Designing a minibinder against a Collinsella RiboL-PSP-HEPN protein

A phenylalanine, with its broad aromatic ring, sits on one of the helices of our target, a RiboL-PSP-HEPN domain-containing protein from unclassified Collinsella. The binder is an 88-residue miniprotein, and each candidate makes one substitution in the parent sequence, meaning the best design so far. All structures and outcomes here are computed, with nothing measured in a lab.

Target sequence: MDTLSLKPQIDLFEQSMSELELLLKSANIFEQIGDRELNPSPDDILSKTAKGISFVFLFSAYEQLLKGTVRAVLETANSYRGKLKNMQDGFIAAALNSSFRSYADAANVKTKICNVKGVRSLLDSYVRDLKFTDYFPDDGSYMKSTQVRTICNLFDLGDPAPILGRAWSHIDDFQDKRNAIAHGSVLPSTIGENYSALDIETFYTGWRDGWVAFAEHTEKESLNPRFWTRR

Starting binder: SLPIFESLFQIYIEFSERRPDDPEAVVEMQKLLARLLLYMKEKGLLDNVSEEDVIEALKKMEKKASEKQKPVIRDAIELARKIFKAAQ

Predicted starting complex, target first:
Amino acid sequence: MDTLSLKPQIDLFEQSMSELELLLKSANIFEQIGDRELNPSPDDILSKTAKGISFVFLFSAYEQLLKGTVRAVLETANSYRGKLKNMQDGFIAAALNSSFRSYADAANVKTKICNVKGVRSLLDSYVRDLKFTDYFPDDGSYMKSTQVRTICNLFDLGDPAPILGRAWSHIDDFQDKRNAIAHGSVLPSTIGENYSALDIETFYTGWRDGWVAFAEHTEKESLNPRFWTRR
Amino acid sequence: SLPIFESLFQIYIEFSERRPDDPEAVVEMQKLLARLLLYMKEKGLLDNVSEEDVIEALKKMEKKASEKQKPVIRDAIELARKIFKAAQ
Repeated sequence: MDTLSLKPQIDLFEQSMSELELLLKSANIFEQIGDRELNPSPDDILSKTAKGISFVFLFSAYEQLLKGTVRAVLETANSYRGKLKNMQDGFIAAALNSSFRSYADAANVKTKICNVKGVRSLLDSYVRDLKFTDYFPDDGSYMKSTQVRTICNLFDLGDPAPILGRAWSHIDDFQDKRNAIAHGSVLPSTIGENYSALDIETFYTGWRDGWVAFAEHTEKESLNPRFWTRR
Repeated sequence: SLPIFESLFQIYIEFSERRPDDPEAVVEMQKLLARLLLYMKEKGLLDNVSEEDVIEALKKMEKKASEKQKPVIRDAIELARKIFKAAQ
């Protein structure tokens, strides 16, 4: 069975975060700590816009990391050469989700019985074609802290709150701000005017550290064979 | 640099798509995005990103887009051209 590596996902996340840092420095947000009067923003509306956009970028980087992490876990699980029934429940659930949807949609008992035979066949077959679409619907749904908790429960990653630290408390709020901007309810500058440079730096630092720690925690947990298989 | 452009234009595309009845709000979003990108270019943060790189990325997004999104992405391409022209 292959070893899980999240280095590509972490590298992409850190690159995205570094680009946001460069944006915030160019708007004099990060460089204003302790010396704001000597380094004024050249355009107040630009500073507010950059602050507002930072929430959207923080959310996008997180979405990419979390989806990439789940995708990498499932792709690594596809390297298991045993039967699906021998895997932990999260992988069984991922593999059987379309079968359960078909069962729920079936019009009659005969079709439901055929679906049950399909489930039994899948459990006795080798692992293949694991998909995580049902944990992250393609219909434009947004990810909340409850979805993060659900993923942690499915893959036995433990409580996400102490791992994410400060980032945990901001997931729903950053999603709400992203949604408000993307849905056209508010301009980024209107959100940004409510936050100091220190607020944004605190959000940035906590977000970066928390999500890297989450990905590293997932890698560490995956070193245990019981992450993948029951025994 | 290119991922930050993609994120900013994705936000613009989603904002524009969801506000068909408020064109003034879309124009304000365009102005704010253009000012932010011009500011970044003046500070040298976009030195590794060409107009052609941005246009190519947006055209890739257009290929994947729904028919409803394609006109909005074409408008985003024109906005990108205006931004890079104004930065000369």

The starting binder has no reliably predicted position on the target, so its contacts are unknown. Is arginine in place of Leu8, in its first helix, tolerated without loss of predicted affinity?

Result: No, predicted affinity falls, and the parent sequence stays. The binder's placement remains uncertain, so no contact explains the loss.

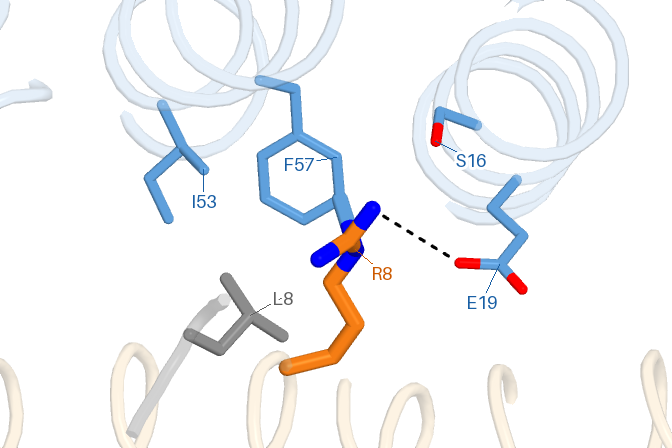
Arginine in place of binder Leu8 near target Ile53 and Phe57, with the old side chain gray, the new one orange and target residues blue. Here and below, any dashes link polar atoms that lie close in one sampled model; the description keeps to bonds found in a majority of the models.

Would a candidate with asparagine in place of Glu28, in the binder's second helix, outcompete the parent sequence for the target?

Result: No, it is predicted to lose. The side chain becomes shorter and neutral, but without a dependable model of the complex we cannot say why that matters.

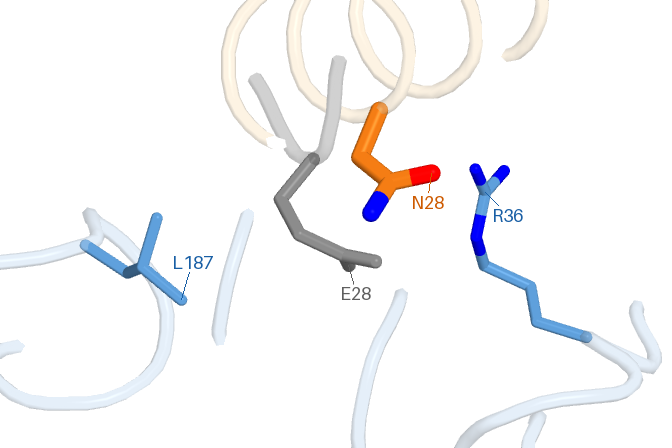
Asparagine in place of binder Glu28, with target Arg36 and Leu187.

Would tryptophan in place of Met40, further along that helix, tighten or loosen the modelled grip?

Result: Loosen it, by prediction. This candidate also lacks a clear placement, leaving the cause open, and methionine stays.

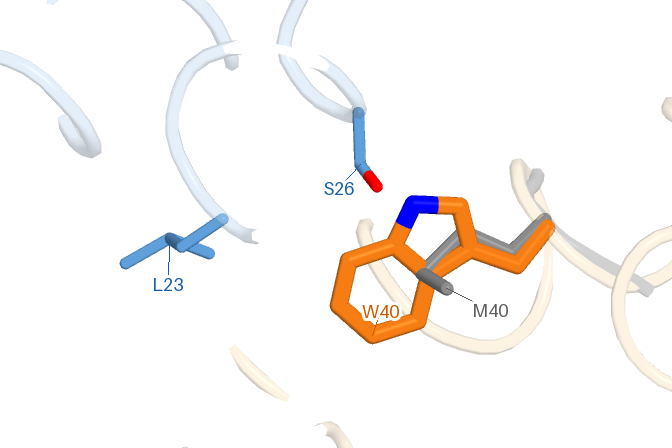
Tryptophan in place of binder Met40, with the old binder laid onto the new pose beside target Leu23 and Ser26.

Could methionine in place of Lys43, also in the binder's second helix, boost binding?

Result: No, computed binding weakens. Exchanging a charge for a nonpolar chain leaves the complex unresolved, and the starting design remains the parent sequence.

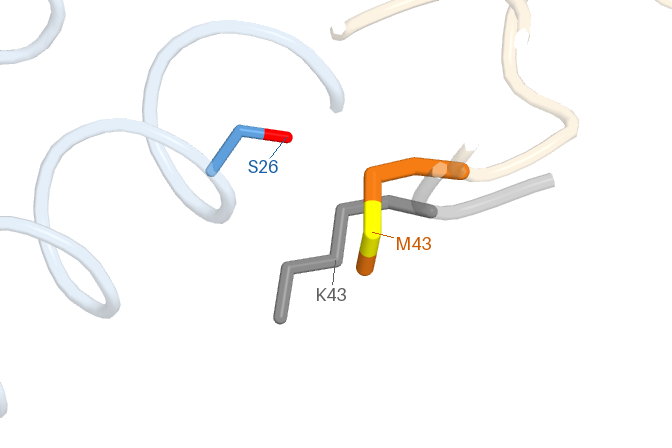
Methionine in place of binder Lys43, with target Ser26.

Does the binder's first helix tolerate methionine in place of Ile4?

Result: Yes, and predicted affinity even improves. The binder now takes a credible position, with Met4 resting against target Phe57. A flexible, unbranched chain may fit against the ring more easily than isoleucine does. Met4 is carried forward.

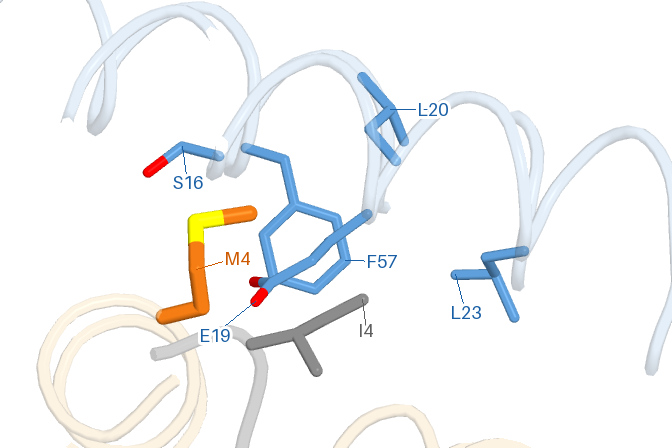
Methionine in place of binder Ile4, with target Glu19, Leu23 and Phe57.

In this new parent sequence, Leu8 lies against target Ile53 and Phe57. Would a candidate with glutamine in place of Leu8 compete better for the target?

Result: No, it is predicted to lose by a wide margin and is dropped. The binder no longer has a trustworthy placement, probably because a polar amide suits this hydrophobic patch poorly.

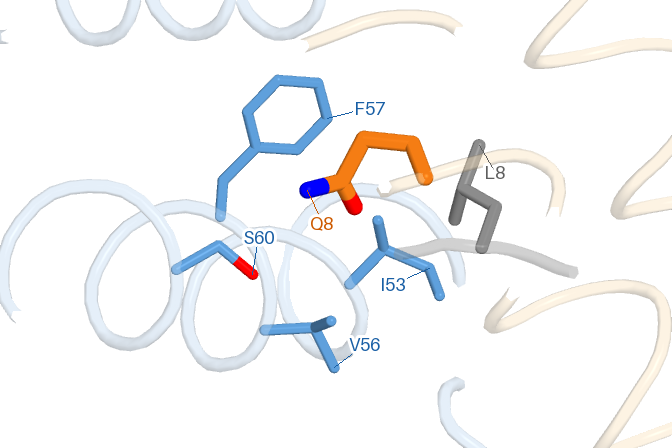
Glutamine in place of binder Leu8, with target Ile53, Val56 and Phe57.

Pro3, early in the binder's first helix, only grazes target Gln64. Would arginine in place of Pro3 make the hold tighter or looser?

Result: Tighter, in the model. Arg3 hydrogen-bonds to target Ser60, through both its backbone and side chain, and to Gln64, which it also leans against. The long polar chain seems to reach partners that proline cannot, and it joins the parent sequence.

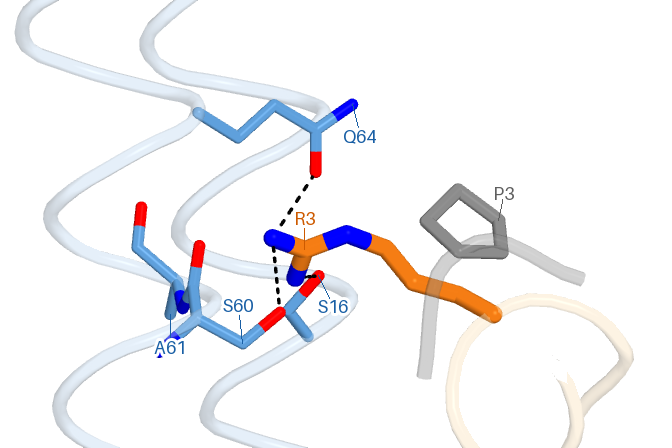
Arginine in place of binder Pro3, with target Ser60 and Gln64.

Leu36, in the binder's second helix, nestles among target Leu46, Thr49, Ala50 and Ile53. Could glycine in place of Leu36 strengthen binding?

Result: No, predicted binding drops sharply, and the arrangement of the complex becomes uncertain. Glycine removes the packing side chain and tends to destabilize helices, and either effect could be responsible. Leucine stays.

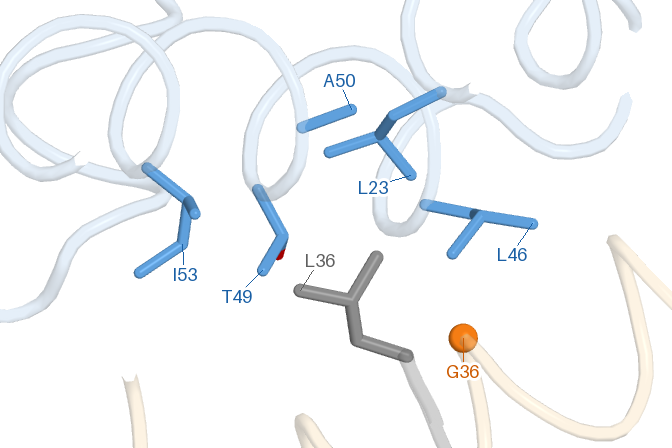
Glycine in place of binder Leu36, with target Leu46, Thr49, Ala50 and Ile53.

Phe15, in the binder's first helix, touches target Gly184 and shares a backbone-to-backbone hydrogen bond with target Ala182. Is glutamine in place of Phe15 tolerated?

Result: Yes, and predicted affinity improves greatly, so Gln15 is kept. It hydrogen-bonds to the backbone of target Ile181 and Val186, and the binder shifts. Binder Ile11 moves from target Ala182 to Ile53, while binder Arg18 and Arg19 settle against target Gly184 and Leu187, respectively. Binder Ser7 loses its bond to target Ser60, and binder Leu8 leaves target Ile53. Where a target helix gives way to a loop, exposed backbone probably suits an amide better than a ring, though the wider rearrangement may contribute too.

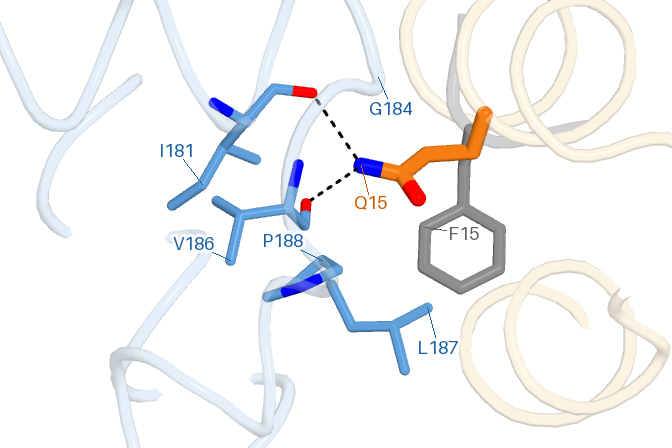
Glutamine in place of binder Phe15, with the old binder laid onto the new pose beside target Ile181, Gly184 and Val186.

Binder Leu8 now rests on target Phe57. Would a candidate with methionine in place of Leu8 outcompete the parent sequence?

Result: Plausibly not; the predictions are evenly matched, and leucine stays. Met8 touches target Leu23 as well as Phe57, while binder Tyr39 loses a hydrogen bond to target Glu31. A hydrophobic chain of similar size apparently does the same job.

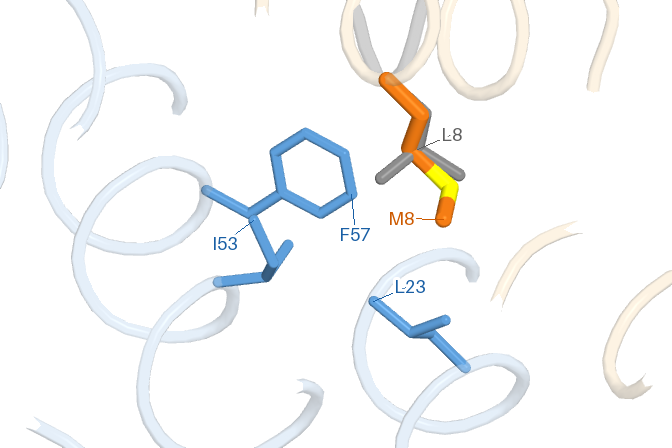
Methionine in place of binder Leu8, with target Leu23, Ile53 and Phe57.

Tyr39, in the binder's second helix, lies across target Leu22, Lys25 and Ser26 and hydrogen-bonds to Glu31. Would glutamine in place of Tyr39 tighten or loosen the grip?

Result: The predicted grip loosens greatly, so tyrosine stays. Gln39 keeps only target Ser26. Despite some new packing elsewhere, binder Glu28 loses its bonds to target Thr49 and Ser189, and binder Leu32 leaves target Leu23. The ring may help seat the whole second helix.

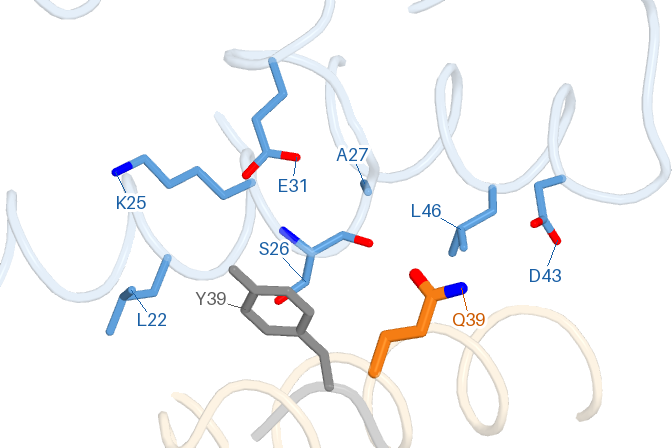
Glutamine in place of binder Tyr39, with target Leu22, Lys25, Ser26 and Glu31.

In the current pose, binder Leu36 sits against target Leu22 and Leu23. Could methionine in place of Leu36 boost binding?

Result: No, modelled binding falls steeply, and the substitution is discarded. Met36 reaches target Leu23 but misses Leu22, which suggests that shape matters here as well as hydrophobicity.

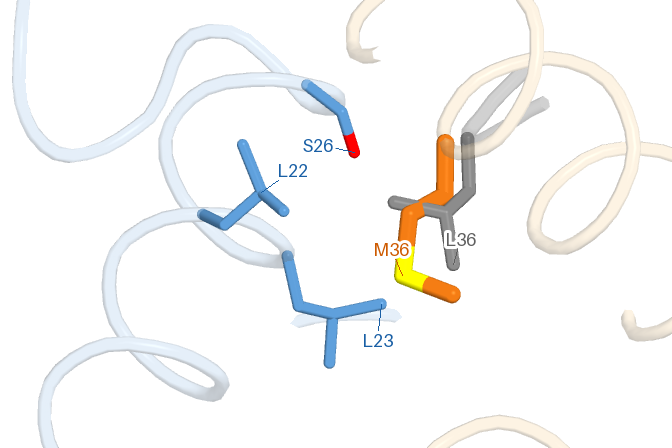
Methionine in place of binder Leu36, with target Leu22, Leu23 and Ser26.

Arg19, in the loop after the binder's first helix, hydrogen-bonds to the backbone of target Ser185 and lies along Leu187. Can the binder take asparagine in place of Arg19 without cost?

Result: No, much predicted affinity is lost, and arginine stays. Asn19 bonds to the backbone of target His183 instead, and the binder moves. Binder Glu14 gains a salt bridge to target Arg178, but binder Ile11, Gln15 and Arg18 lose target Ile53, Val186 and Gly184, respectively. Arginine's reach may hold the binder in a more favorable alignment.

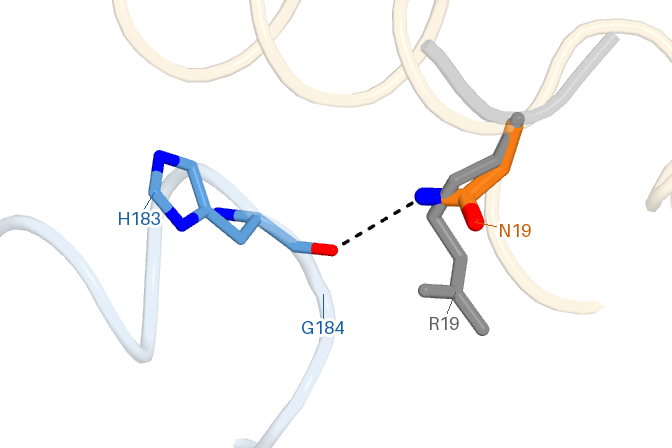
Asparagine in place of binder Arg19, with the old binder laid onto the new pose beside target His183 and Gly184.

Consider again the contact between binder Leu8 and target Phe57. Would tryptophan in place of Leu8 let a candidate beat the parent sequence?

Result: No, it is predicted to fall far behind and is set aside. The binder can no longer be placed reliably, perhaps because tryptophan is too bulky for a space that accepts leucine or methionine.

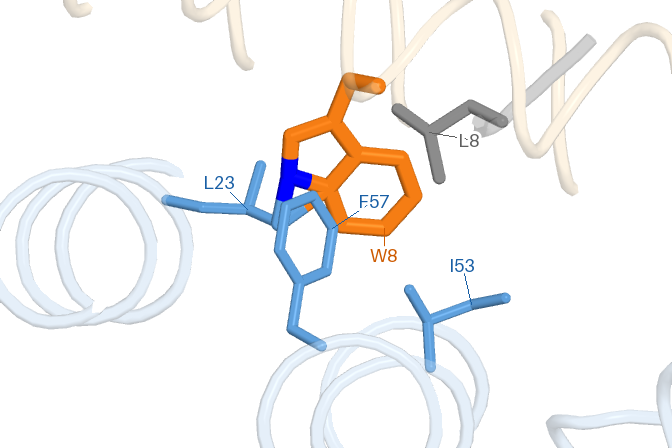
Tryptophan in place of binder Leu8, with target Leu23, Ile53 and Phe57.

Glu14, in the binder's first helix, just brushes target Ala182 and Gly184. Would aspartate in place of Glu14 tighten or loosen the hold?

Result: Neither, by prediction, and the parent sequence stands. Asp14 still skims target Ala182, as befits a peripheral position. The bond from binder Tyr39 to target Glu31 again disappears without evident cost.

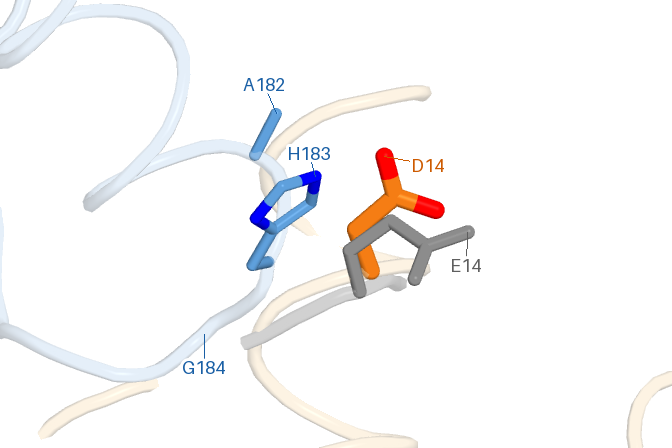
Aspartate in place of binder Glu14, with target Ala182, His183 and Gly184.

Binder Tyr39 covers target Leu22, Lys25 and Ser26 and bonds to the acidic Glu31. Could lysine in place of Tyr39 enhance binding?

Result: No, binding is expected to be much weaker, and tyrosine remains. Lys39 touches target Leu22 and Ser26 but misses Lys25 and forms no salt bridge with Glu31. As with glutamine, binder Glu28 loses its bond to target Ser189 and binder Leu32 leaves target Leu23. A slender chain seemingly cannot replace the broad ring.

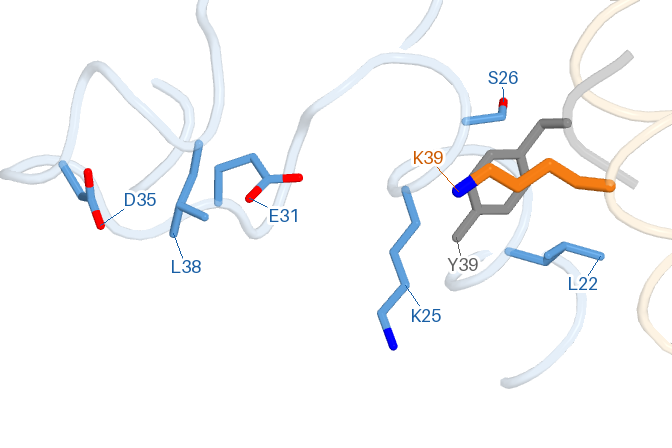
Lysine in place of binder Tyr39, with target Leu22, Lys25, Ser26 and Glu31.

Ser7, in the binder's first helix, touches target Phe57. Is glutamine in place of Ser7 tolerated without loss of predicted affinity?

Result: Yes, and predicted affinity rises. Gln7 stays against target Phe57 and hydrogen-bonds to Ser60, its extra length probably bridging the gap left when the binder shifted. It is carried forward.

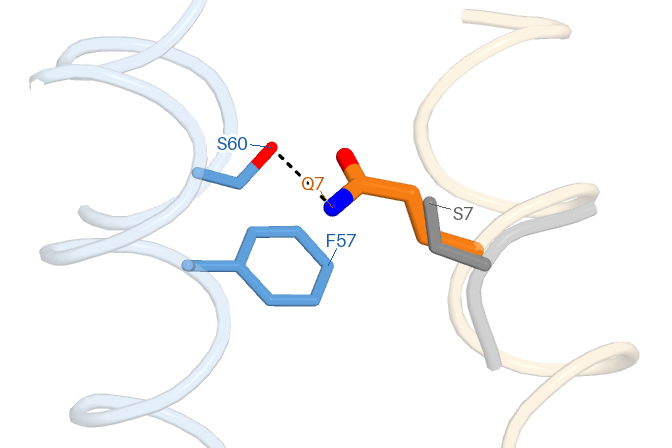
Glutamine in place of binder Ser7, with target Phe57 and Ser60.

Binder Leu36 still meets target Leu22 and Leu23. Would a candidate with phenylalanine in place of Leu36 outcompete the parent sequence?

Result: Plausibly not; they look level in the model, so leucine stays. Phe36 holds both target leucines, which may be why it is tolerated where methionine is not. Elsewhere, binder Glu28 loses target Ile45 and Thr49, and binder Tyr39 loses target Leu22.

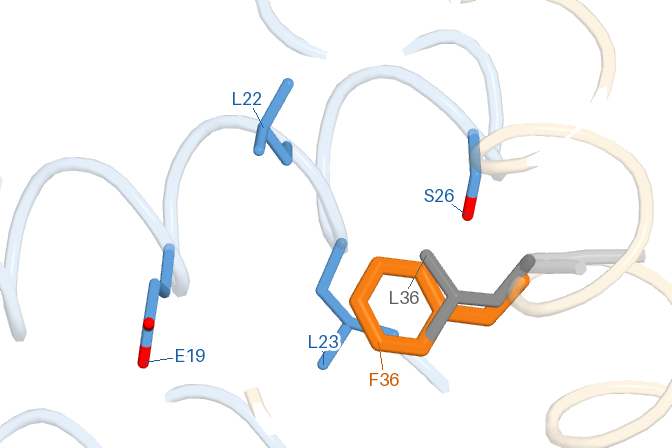
Phenylalanine in place of binder Leu36, with target Glu19, Leu22, Leu23 and Ser26.

The best design overall carries Arg3, Met4, Gln7 and Gln15. It has a confidently modelled interface and is predicted to bind far better than the starting binder.

Final binder: SLRMFEQLFQIYIEQSERRPDDPEAVVEMQKLLARLLLYMKEKGLLDNVSEEDVIEALKKMEKKASEKQKPVIRDAIELARKIFKAAQ

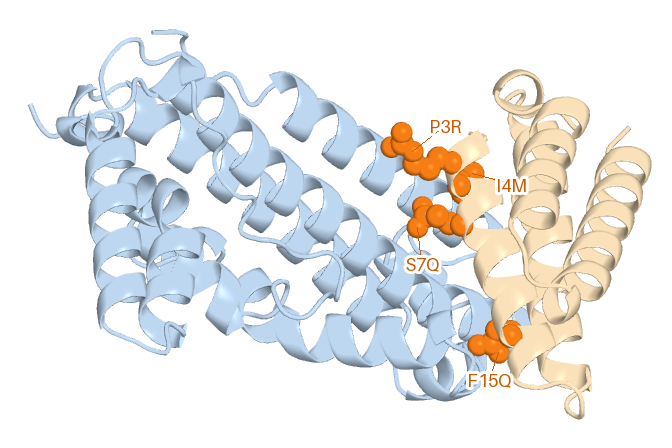
The whole final complex, with the target pale blue, the binder pale orange and side chains that differ from the start as orange spheres.

What does this target want from a binder? Around target Phe57, the predictions favor medium-sized hydrophobic side chains: methionine at binder position 4 and leucine or methionine at 8, with binder Ile11 covering target Ile53 and Val56 nearby. Beside that patch, they favor glutamine at 7 to reach target Ser60. Arginine at 3 helps when introduced, although its contacts do not persist in the final model.

Along the target backbone from Ile181 to Val186, the predictions favor long side chains that can donate hydrogen bonds, namely binder Gln15 and Arg19. On the binder's second helix, they favor leucine or phenylalanine at 36 to span target Leu22 and Leu23, and tyrosine at 39, apparently more for its packing than for its hydrogen bond. Binder Leu32 fills the surface around target Leu46 and Ile53, and binder Glu28 bonds to target Thr49 and Ser189.

The predictions argue against polar or very bulky residues at binder position 8, glycine or methionine at 36, glutamine or lysine at 39, and shortening Arg19 to asparagine.